# Designing a minibinder for a DUF2267 protein

The target is a DUF2267 domain-containing protein from the bacterial family Micromonosporaceae. The binding site lies near the start of its chain, across short helical stretches and their adjoining loops.

Target sequence: MNGLLTDDERLIVGAARRLGLILSSDWPDVAAHLLAQGADGKGVSELAGLPRAASPWLVDQLVPNVLAELGIQEMPVKEAGDLVARFVGQVARVRPEGDEFAAIRFLARLAPDLDYPGGFIGDAYYASEWLDCACHGNSPERDAAIALESALRTTDPLDIDAGLLQAVTTTWF

The starting design, a 68-residue minibinder: SPEEPEETAWDTAGIGRIIRVLRKVPVTPAEAALEVVIRTTDSPVIRVIAEAELARVRAEKRREEAAP

Backbone model:
Amino acid sequence: MNGLLTDDERLIVGAARRLGLILSSDWPDVAAHLLAQGADGKGVSELAGLPRAASPWLVDQLVPNVLAELGIQEMPVKEAGDLVARFVGQVARVRPEGDEFAAIRFLARLAPDLDYPGGFIGDAYYASEWLDCACHGNSPERDAAIALESALRTTDPLDIDAGLLQAVTTTWF
Amino acid sequence: SPEEPEETAWDTAGIGRIIRVLRKVPVTPAEAALEVVIRTTDSPVIRVIAEAELARVRAEKRREEAAP
């Protein structure tokens, strides 16, 4: 039977789960999209069939079983952060909201819980501190933030079903 | 209503979500996903609804195979 999840689909689900970015109330929608992508198992079917108001306790008991059914391995927090930084650009591109610095602001929110890592998340955190200051106009700091947002949005194409991407990333912006 | 009206709506809301998602994908993966649901569910209500939807998907698949 075809319909195996792509590597990018496994990674975004695993990374978003590891960082707590998928609400219990959103997991039934995520599971329904996993079924549509060929997931095969009682856990994913059962999770997809829950109402949005289902007990978070029930959802939290089912999610580890679903990830195991799908071969989605638990990953280190740092790896999850790097993956989310890789994926956020595509999420920002498909959600043309008015926030010029959406990827920066999202990644900056992750930095405290990740113990302020280097790389894109660290750079986003420092850029976000500048962006919170109302005193700046045109400045090197603004130019740096624009360049960082552009770099975050300039990523390799992701092999992720659009419906799954939307369901997994509900909380990102 | 009875003390369990949310539970009844819960059953139909969940399978409704699955069906709405599957109506956005091609008929072959939709057929496969409904077969998984039917095989794995412990709920007679969900099984009946999923079997009805599977029949509609299979009819659509036959029409696509017969189209010029």

Every structure and outcome here reflects a prediction model's view of the interface rather than a laboratory measurement.

At the start, the binder's first helix lays W10, R17, I18, V21 and L22 across the target, from P51 at one end to A36 at the other. The second helix adds A33, V36, R39 and T40, which between them meet target L35, D40, K42 and S45. In the loop that follows, binder D42 forms a salt bridge with target K42. Each variant is made from, and compared with, the best design so far, called the working design.

## G14Y

G14Y is a far poorer predicted binder than the start. G14, in the first helix, only grazes target A48, G49 and L50, and with tyrosine there the binder cannot be placed with confidence. Glycine has no side chain and lets a helix approach its partner closely, so the likely problem is a lack of room for the ring.

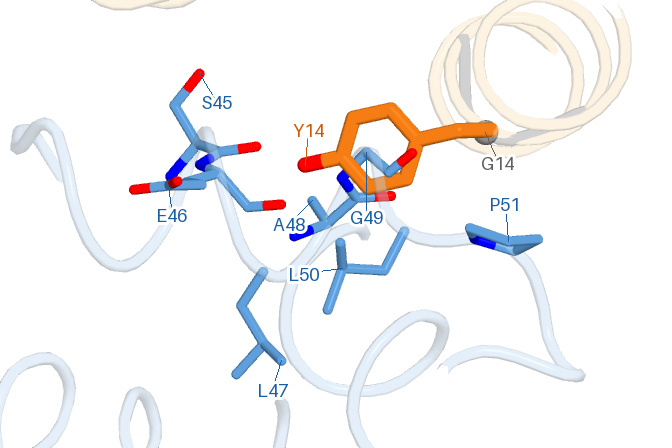
G14Y overlaid on the earlier pose near target A48, G49 and L50, with the old residue in gray, the new one in orange and target residues in blue. Only one of the repeated predictions is pictured each time, with dashes for its possible hydrogen bonds; the description keeps to bonds found in a majority of the models.

## A13E

With A13E, the design is a much better predicted binder. Alanine at this first-helix position has no consistent contact, whereas glutamate rests against target P51 and hydrogen-bonds to the backbone of R52. A carboxylate is a good acceptor for a backbone NH, and the longer side chain probably supplies the reach. Binder T40 also gains a backbone hydrogen bond to target K42. This variant becomes the working design.

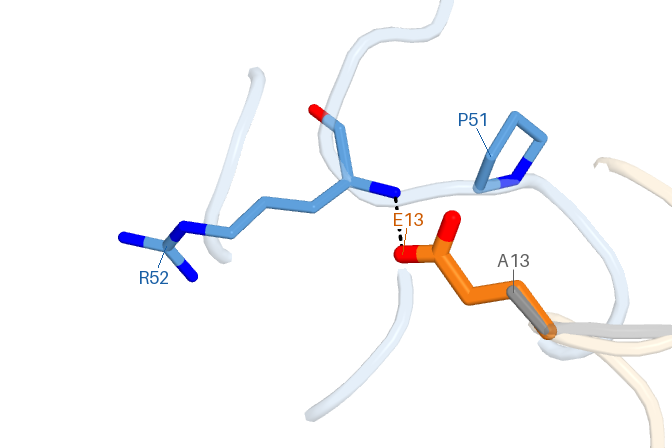
A13E beside target P51 and R52.

## P2R/T8I/P29R

P2R/T8I/P29R leaves predicted binding about the same. Binder positions 2 and 8 have no lasting contact before or after. In the second helix, R29 leans on target A36, which the proline only brushed, but the added contact brings no evident net benefit. These substitutions are not kept.

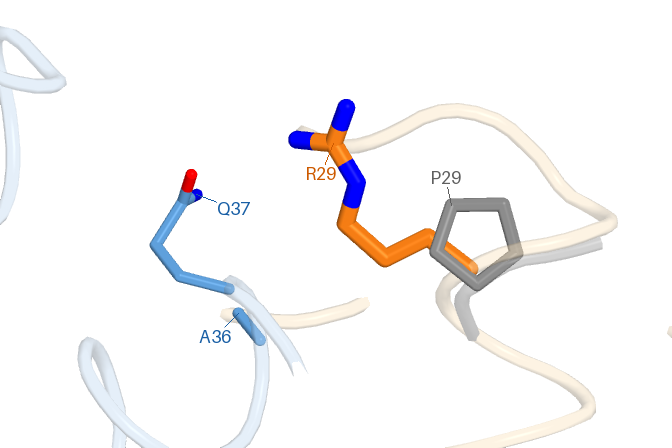
P29R near target A36 and Q37.

## L22F

L22F makes a far poorer predicted binder. Leucine in the first helix sits against target A36, while the phenylalanine variant has no reliable placement. Both side chains are hydrophobic, which suggests that size and shape matter here: a rigid ring may not fit where leucine does.

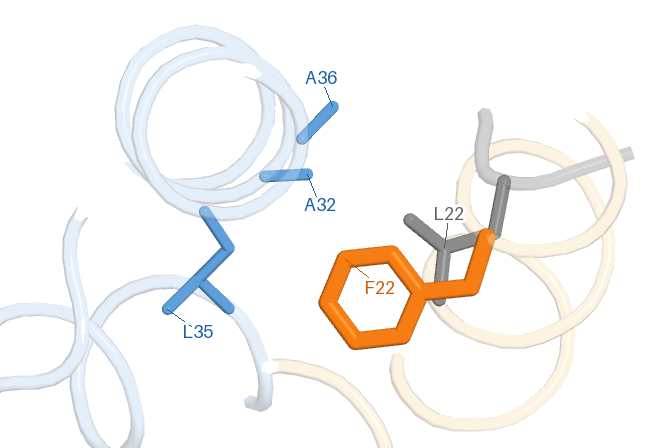
L22F with target A32, L35 and A36.

## E13Q/R17V/L22S

The combination E13Q/R17V/L22S is a much poorer predicted binder, and no convincing complex emerges. In the working design, R17 lies along target P28, D29 and A32, forms a salt bridge with D29, and hydrogen-bonds to the backbone of A48 and L50. Valine has neither that reach nor side-chain donors. The variant also removes the charge of E13 and the hydrophobic bulk of L22, so the loss cannot be assigned to one substitution.

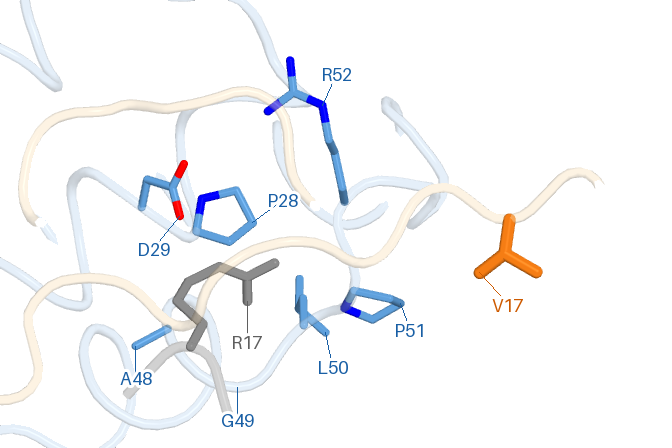
R17V overlaid on the earlier pose among target P28, D29, A48 and L50.

## W10Y/I18V/V21N

W10Y/I18V/V21N yields a far poorer predicted binder, with no dependable pose. All three positions provide first-helix packing: W10 on target P51, I18 on L35 and A48, and V21 on A32 and H33. Shrinking two side chains and making the third polar plausibly weakens this largely nonpolar surface.

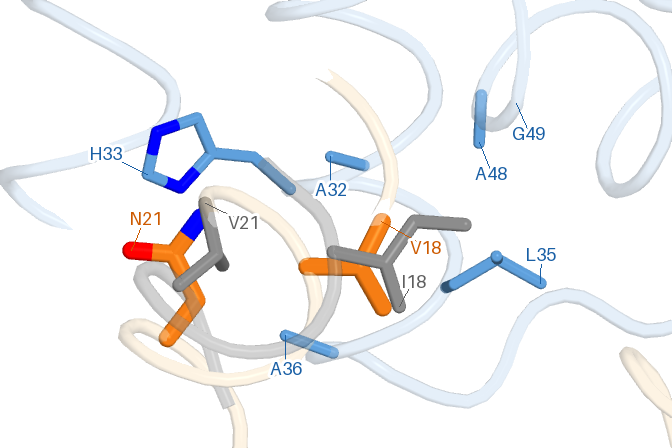
V21N and I18V near target A32, H33, L35 and A48.

## T12I/T40Y/I46T

T12I/T40Y/I46T is a better predicted binder. In the second helix, T40 touched target K42 and made hydrogen bonds to K42 and S45. Tyrosine gives up those bonds and spreads over G41, K42 and S45, where a flat ring may suit the exposed glycine backbone and the lysine's hydrocarbon stem. Two contacts seen in the starting design also return: binder V36 against target L35, and the salt bridge from binder R39 to target D40.

Position 12 makes no regular contact either way, and I46T in the third helix loses only a faint touch on target G49. The contacts make Y40 a plausible contributor, but its effect is not isolated here. All three substitutions join A13E in the working design.

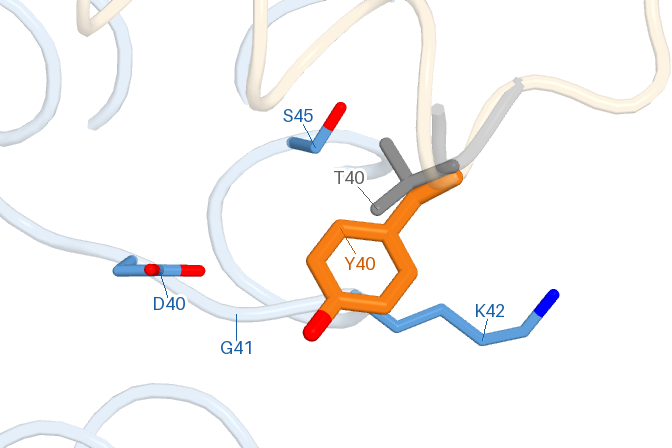
T40Y alongside target D40, G41, K42 and S45.

## W10V/R17V/Y40W

With W10V/R17V/Y40W, the result is a much poorer predicted binder whose position on the target is uncertain. The valines remove the ring that covers target P51 and the arginine that bonds to the backbone of target A48 and L50. Tryptophan keeps binder position 40 aromatic, but whether it would be tolerated alone is unknown.

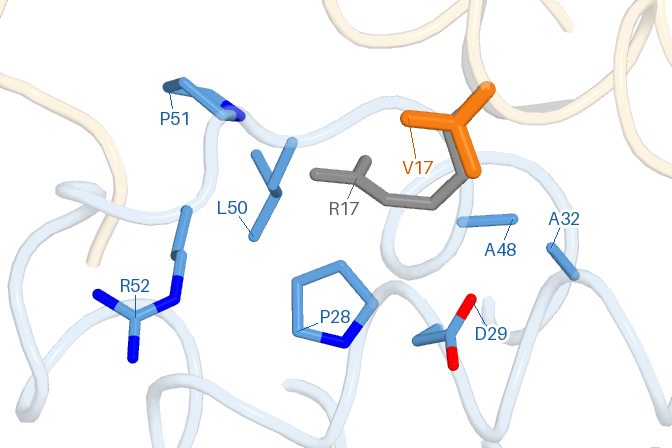
R17V superimposed on the earlier pose near target P28, D29, A32, A48 and L50.

## I18R/L22F/D42N

I18R/L22F/D42N is a far poorer predicted binder and gives no trustworthy complex. L22F was already damaging alone and could be explanation enough. I18R also puts a long, charged side chain where isoleucine meets the nonpolar target residues L35 and A48. Binder D42 by now only skims target K42, so it has little contact to lose.

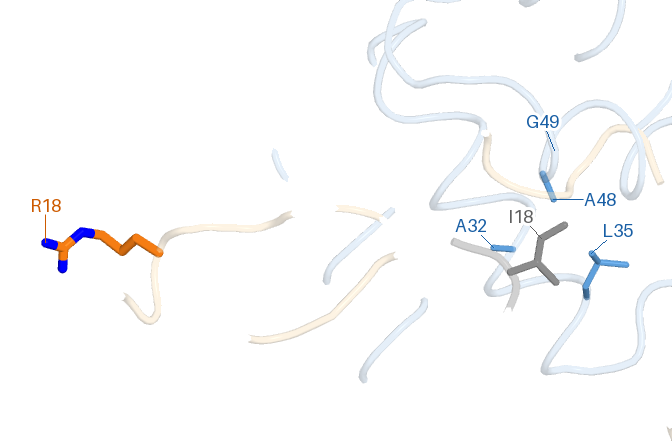
I18R overlaid on the earlier pose beside target A32, L35, A48 and G49.

## E13Y/V37I/Y40D

Together, E13Y/V37I/Y40D make a much poorer predicted binder, with no settled pose. E13Y removes the carboxylate that meets the backbone of target R52, and V37I enlarges a side chain just within reach of target L35 and S45. Y40D trades a broad ring for a negative charge near the target's own D40, which may repel it. Any of these could contribute.

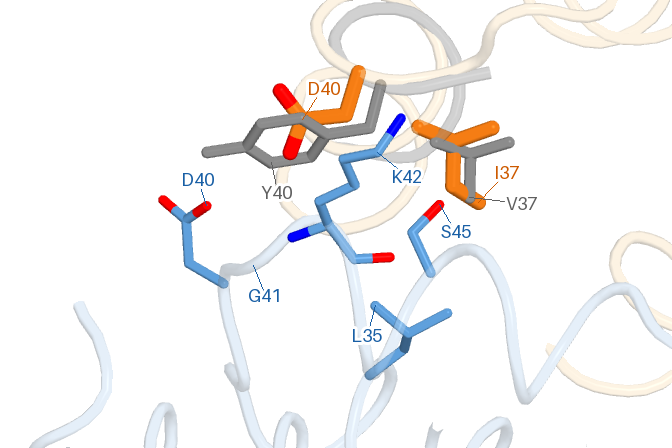
Y40D and V37I laid over the earlier pose near target L35, D40, K42 and S45.

## R17D/P29V/A32T

R17D/P29V/A32T produces a far poorer predicted binder that cannot be reliably positioned. Binder P29 and A32 make only glancing contact, with target A36 and M1 respectively. R17D is the natural suspect, though it is not tested alone: aspartate cannot donate arginine's hydrogen bonds, and it brings a like charge toward target D29.

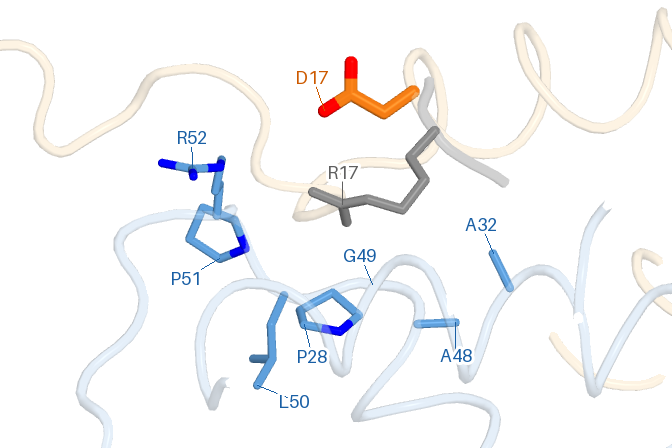
R17D overlaid on the earlier pose among target P28, A32, A48 and L50.

## V21L

V21L is a much poorer predicted binder. Leucine still meets target A32 and H33, as valine did, but its neighbors lose contacts. Binder R17 no longer lies against target D29 and A32, although it regains a salt bridge with D29, and binder I18 parts from target L35. One extra carbon seems enough to disturb the seating of the first helix.

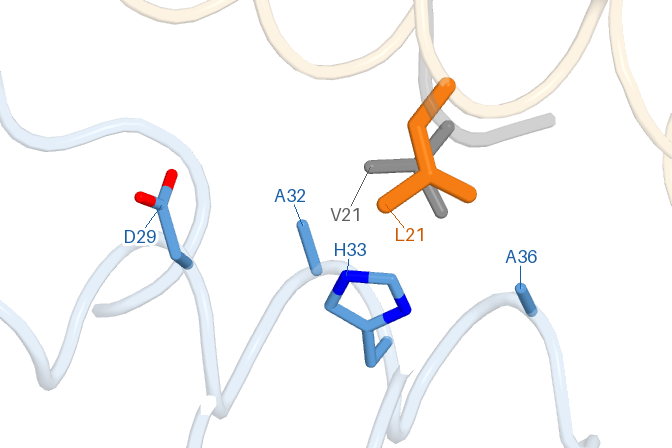
V21L with target D29, A32, H33 and A36.

## V36K/R39F/Y40E

The V36K/R39F/Y40E variant is a far poorer predicted binder, with no credible placement. These second-helix changes put a charge where V36 meets target L35 and D40, remove the salt-bridge partner of target D40, and replace the tyrosine ring with an acid. Both packing and charge pairing probably suffer.

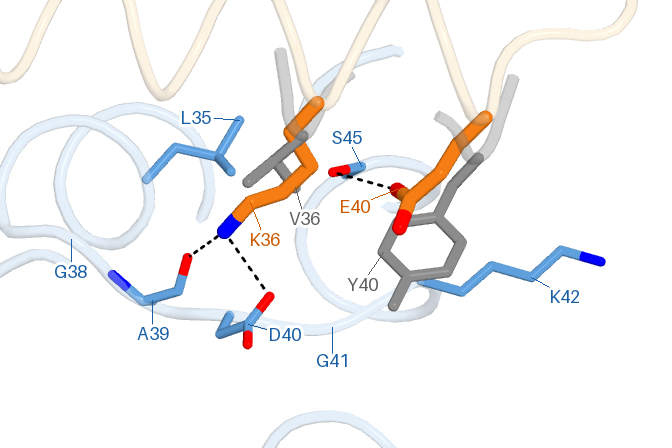
V36K and Y40E near target L35, D40, G41, K42 and S45.

## E13Y/R17Y/R39K

E13Y/R17Y/R39K gives a much poorer predicted binder and no well-defined complex. E13 and R17 hydrogen-bond to the target backbone at A48, L50 and R52, and bulky tyrosines are unlikely to reproduce that geometry. R39K keeps a positive charge for target D40, but its own effect cannot be separated.

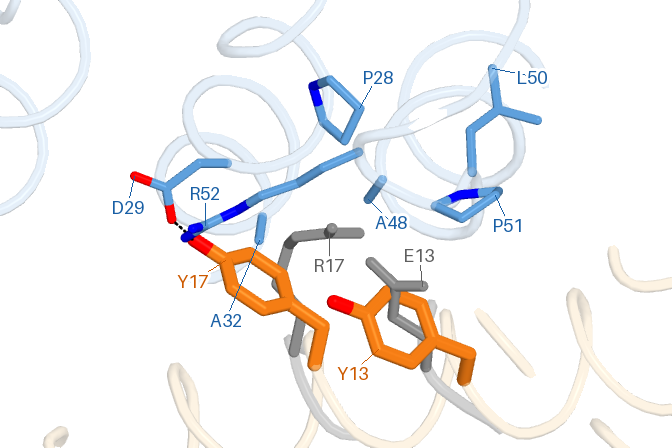
R17Y and E13Y with target D29, A48, L50, P51 and R52.

## Y40Q

On its own, Y40Q makes a far poorer predicted binder. Glutamine still touches target K42 and S45, and it adds hydrogen bonds to the backbone of target D40 and, through its own backbone, to K42. However, the contact with target G41 goes, as do the packing of binder V36 on L35 and the salt bridge from binder R39 to D40. Tyrosine appears to support this whole patch in a way that extra hydrogen bonds do not replace.

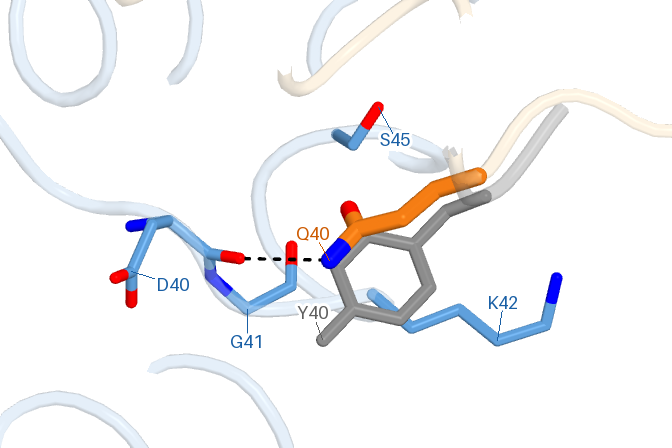
Y40Q beside target D40, G41, K42 and S45.

## W10I/A32I/R39K

With W10I/A32I/R39K, the design is a much poorer predicted binder, and its pose is unresolved. W10I removes the ring against target P51, and aromatic rings generally pair well with proline. A32I adds bulk near target M1, while R39K shortens the side chain reaching for target D40. The contacts do not show which matters most.

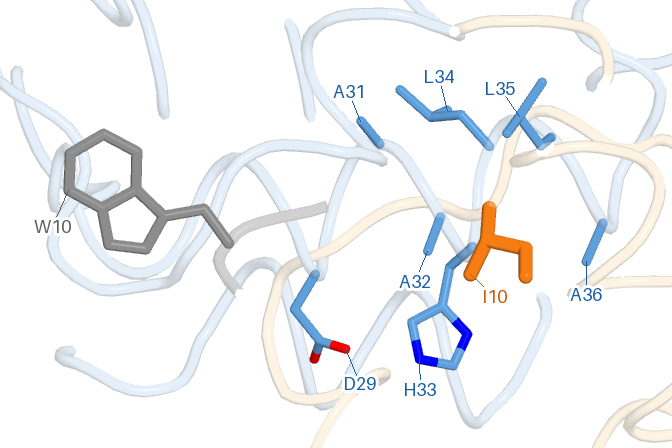
W10I overlaid on the earlier pose, with target D29, A32, H33, L35 and A36 drawn.

## D42W

D42W is about as good a predicted binder as the working design. The loop aspartate has only marginal contact with target K42, and tryptophan finds no steady partner, which suggests that this position is peripheral. The substitution is not carried forward.

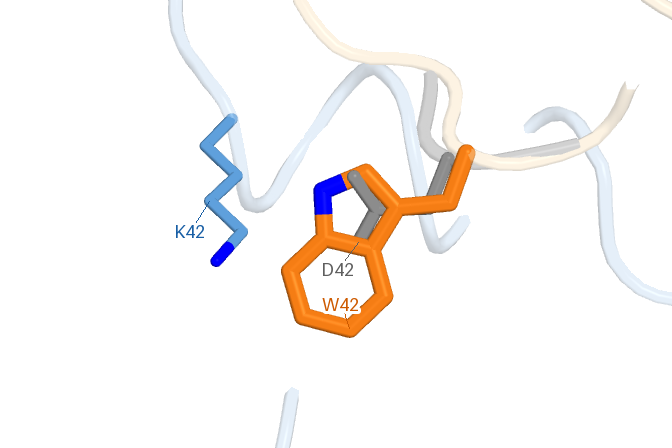
D42W with target K42.

## A13E with T12I/T40Y/I46T

The best design overall carries T12I/A13E/T40Y/I46T. It is a far better predicted binder than the start, and its interface is modelled with confidence.

Final sequence: SPEEPEETAWDIEGIGRIIRVLRKVPVTPAEAALEVVIRYTDSPVTRVIAEAELARVRAEKRREEAAP

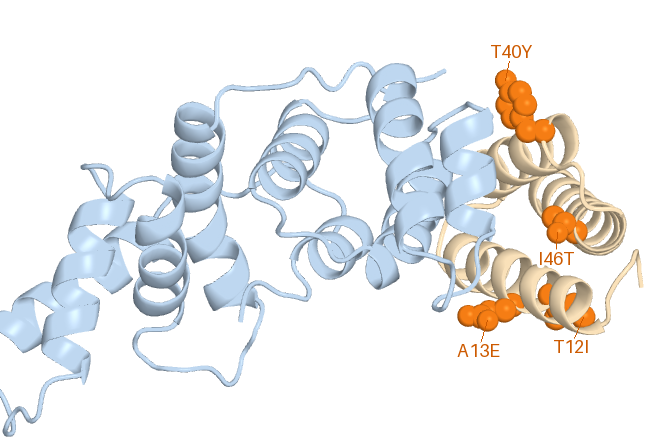
The final complex, with the target in pale blue, the binder in pale orange and the side chains changed by T12I/A13E/T40Y/I46T as orange spheres.

## What this target wants from a binder

On the first helix, the predictions favor long polar side chains that reach the target's backbone: glutamate at 13 for target R52, and arginine at 17 for target A48 and L50. Around them they favor closely fitted nonpolar residues, with W10 on target P51, I18 on L35 and A48, V21 on A32 and H33, and L22 on A36. The case for W10, R17 and I18 is less direct, since they change only in combination with other positions.

On the second helix, the favored arrangement has small nonpolar A33 and V36 against target L35, R39 paired with target D40, and tyrosine at 40 across target G41, K42 and S45.

The predictions argue against extra bulk at binder positions 14, 21 and 22, where even a conservative substitution can be costly, and against exchanging Y40 for a smaller polar residue. The substitutions tried at binder positions 2, 8 and 29 as a group, and at 42 alone, make little difference to predicted binding.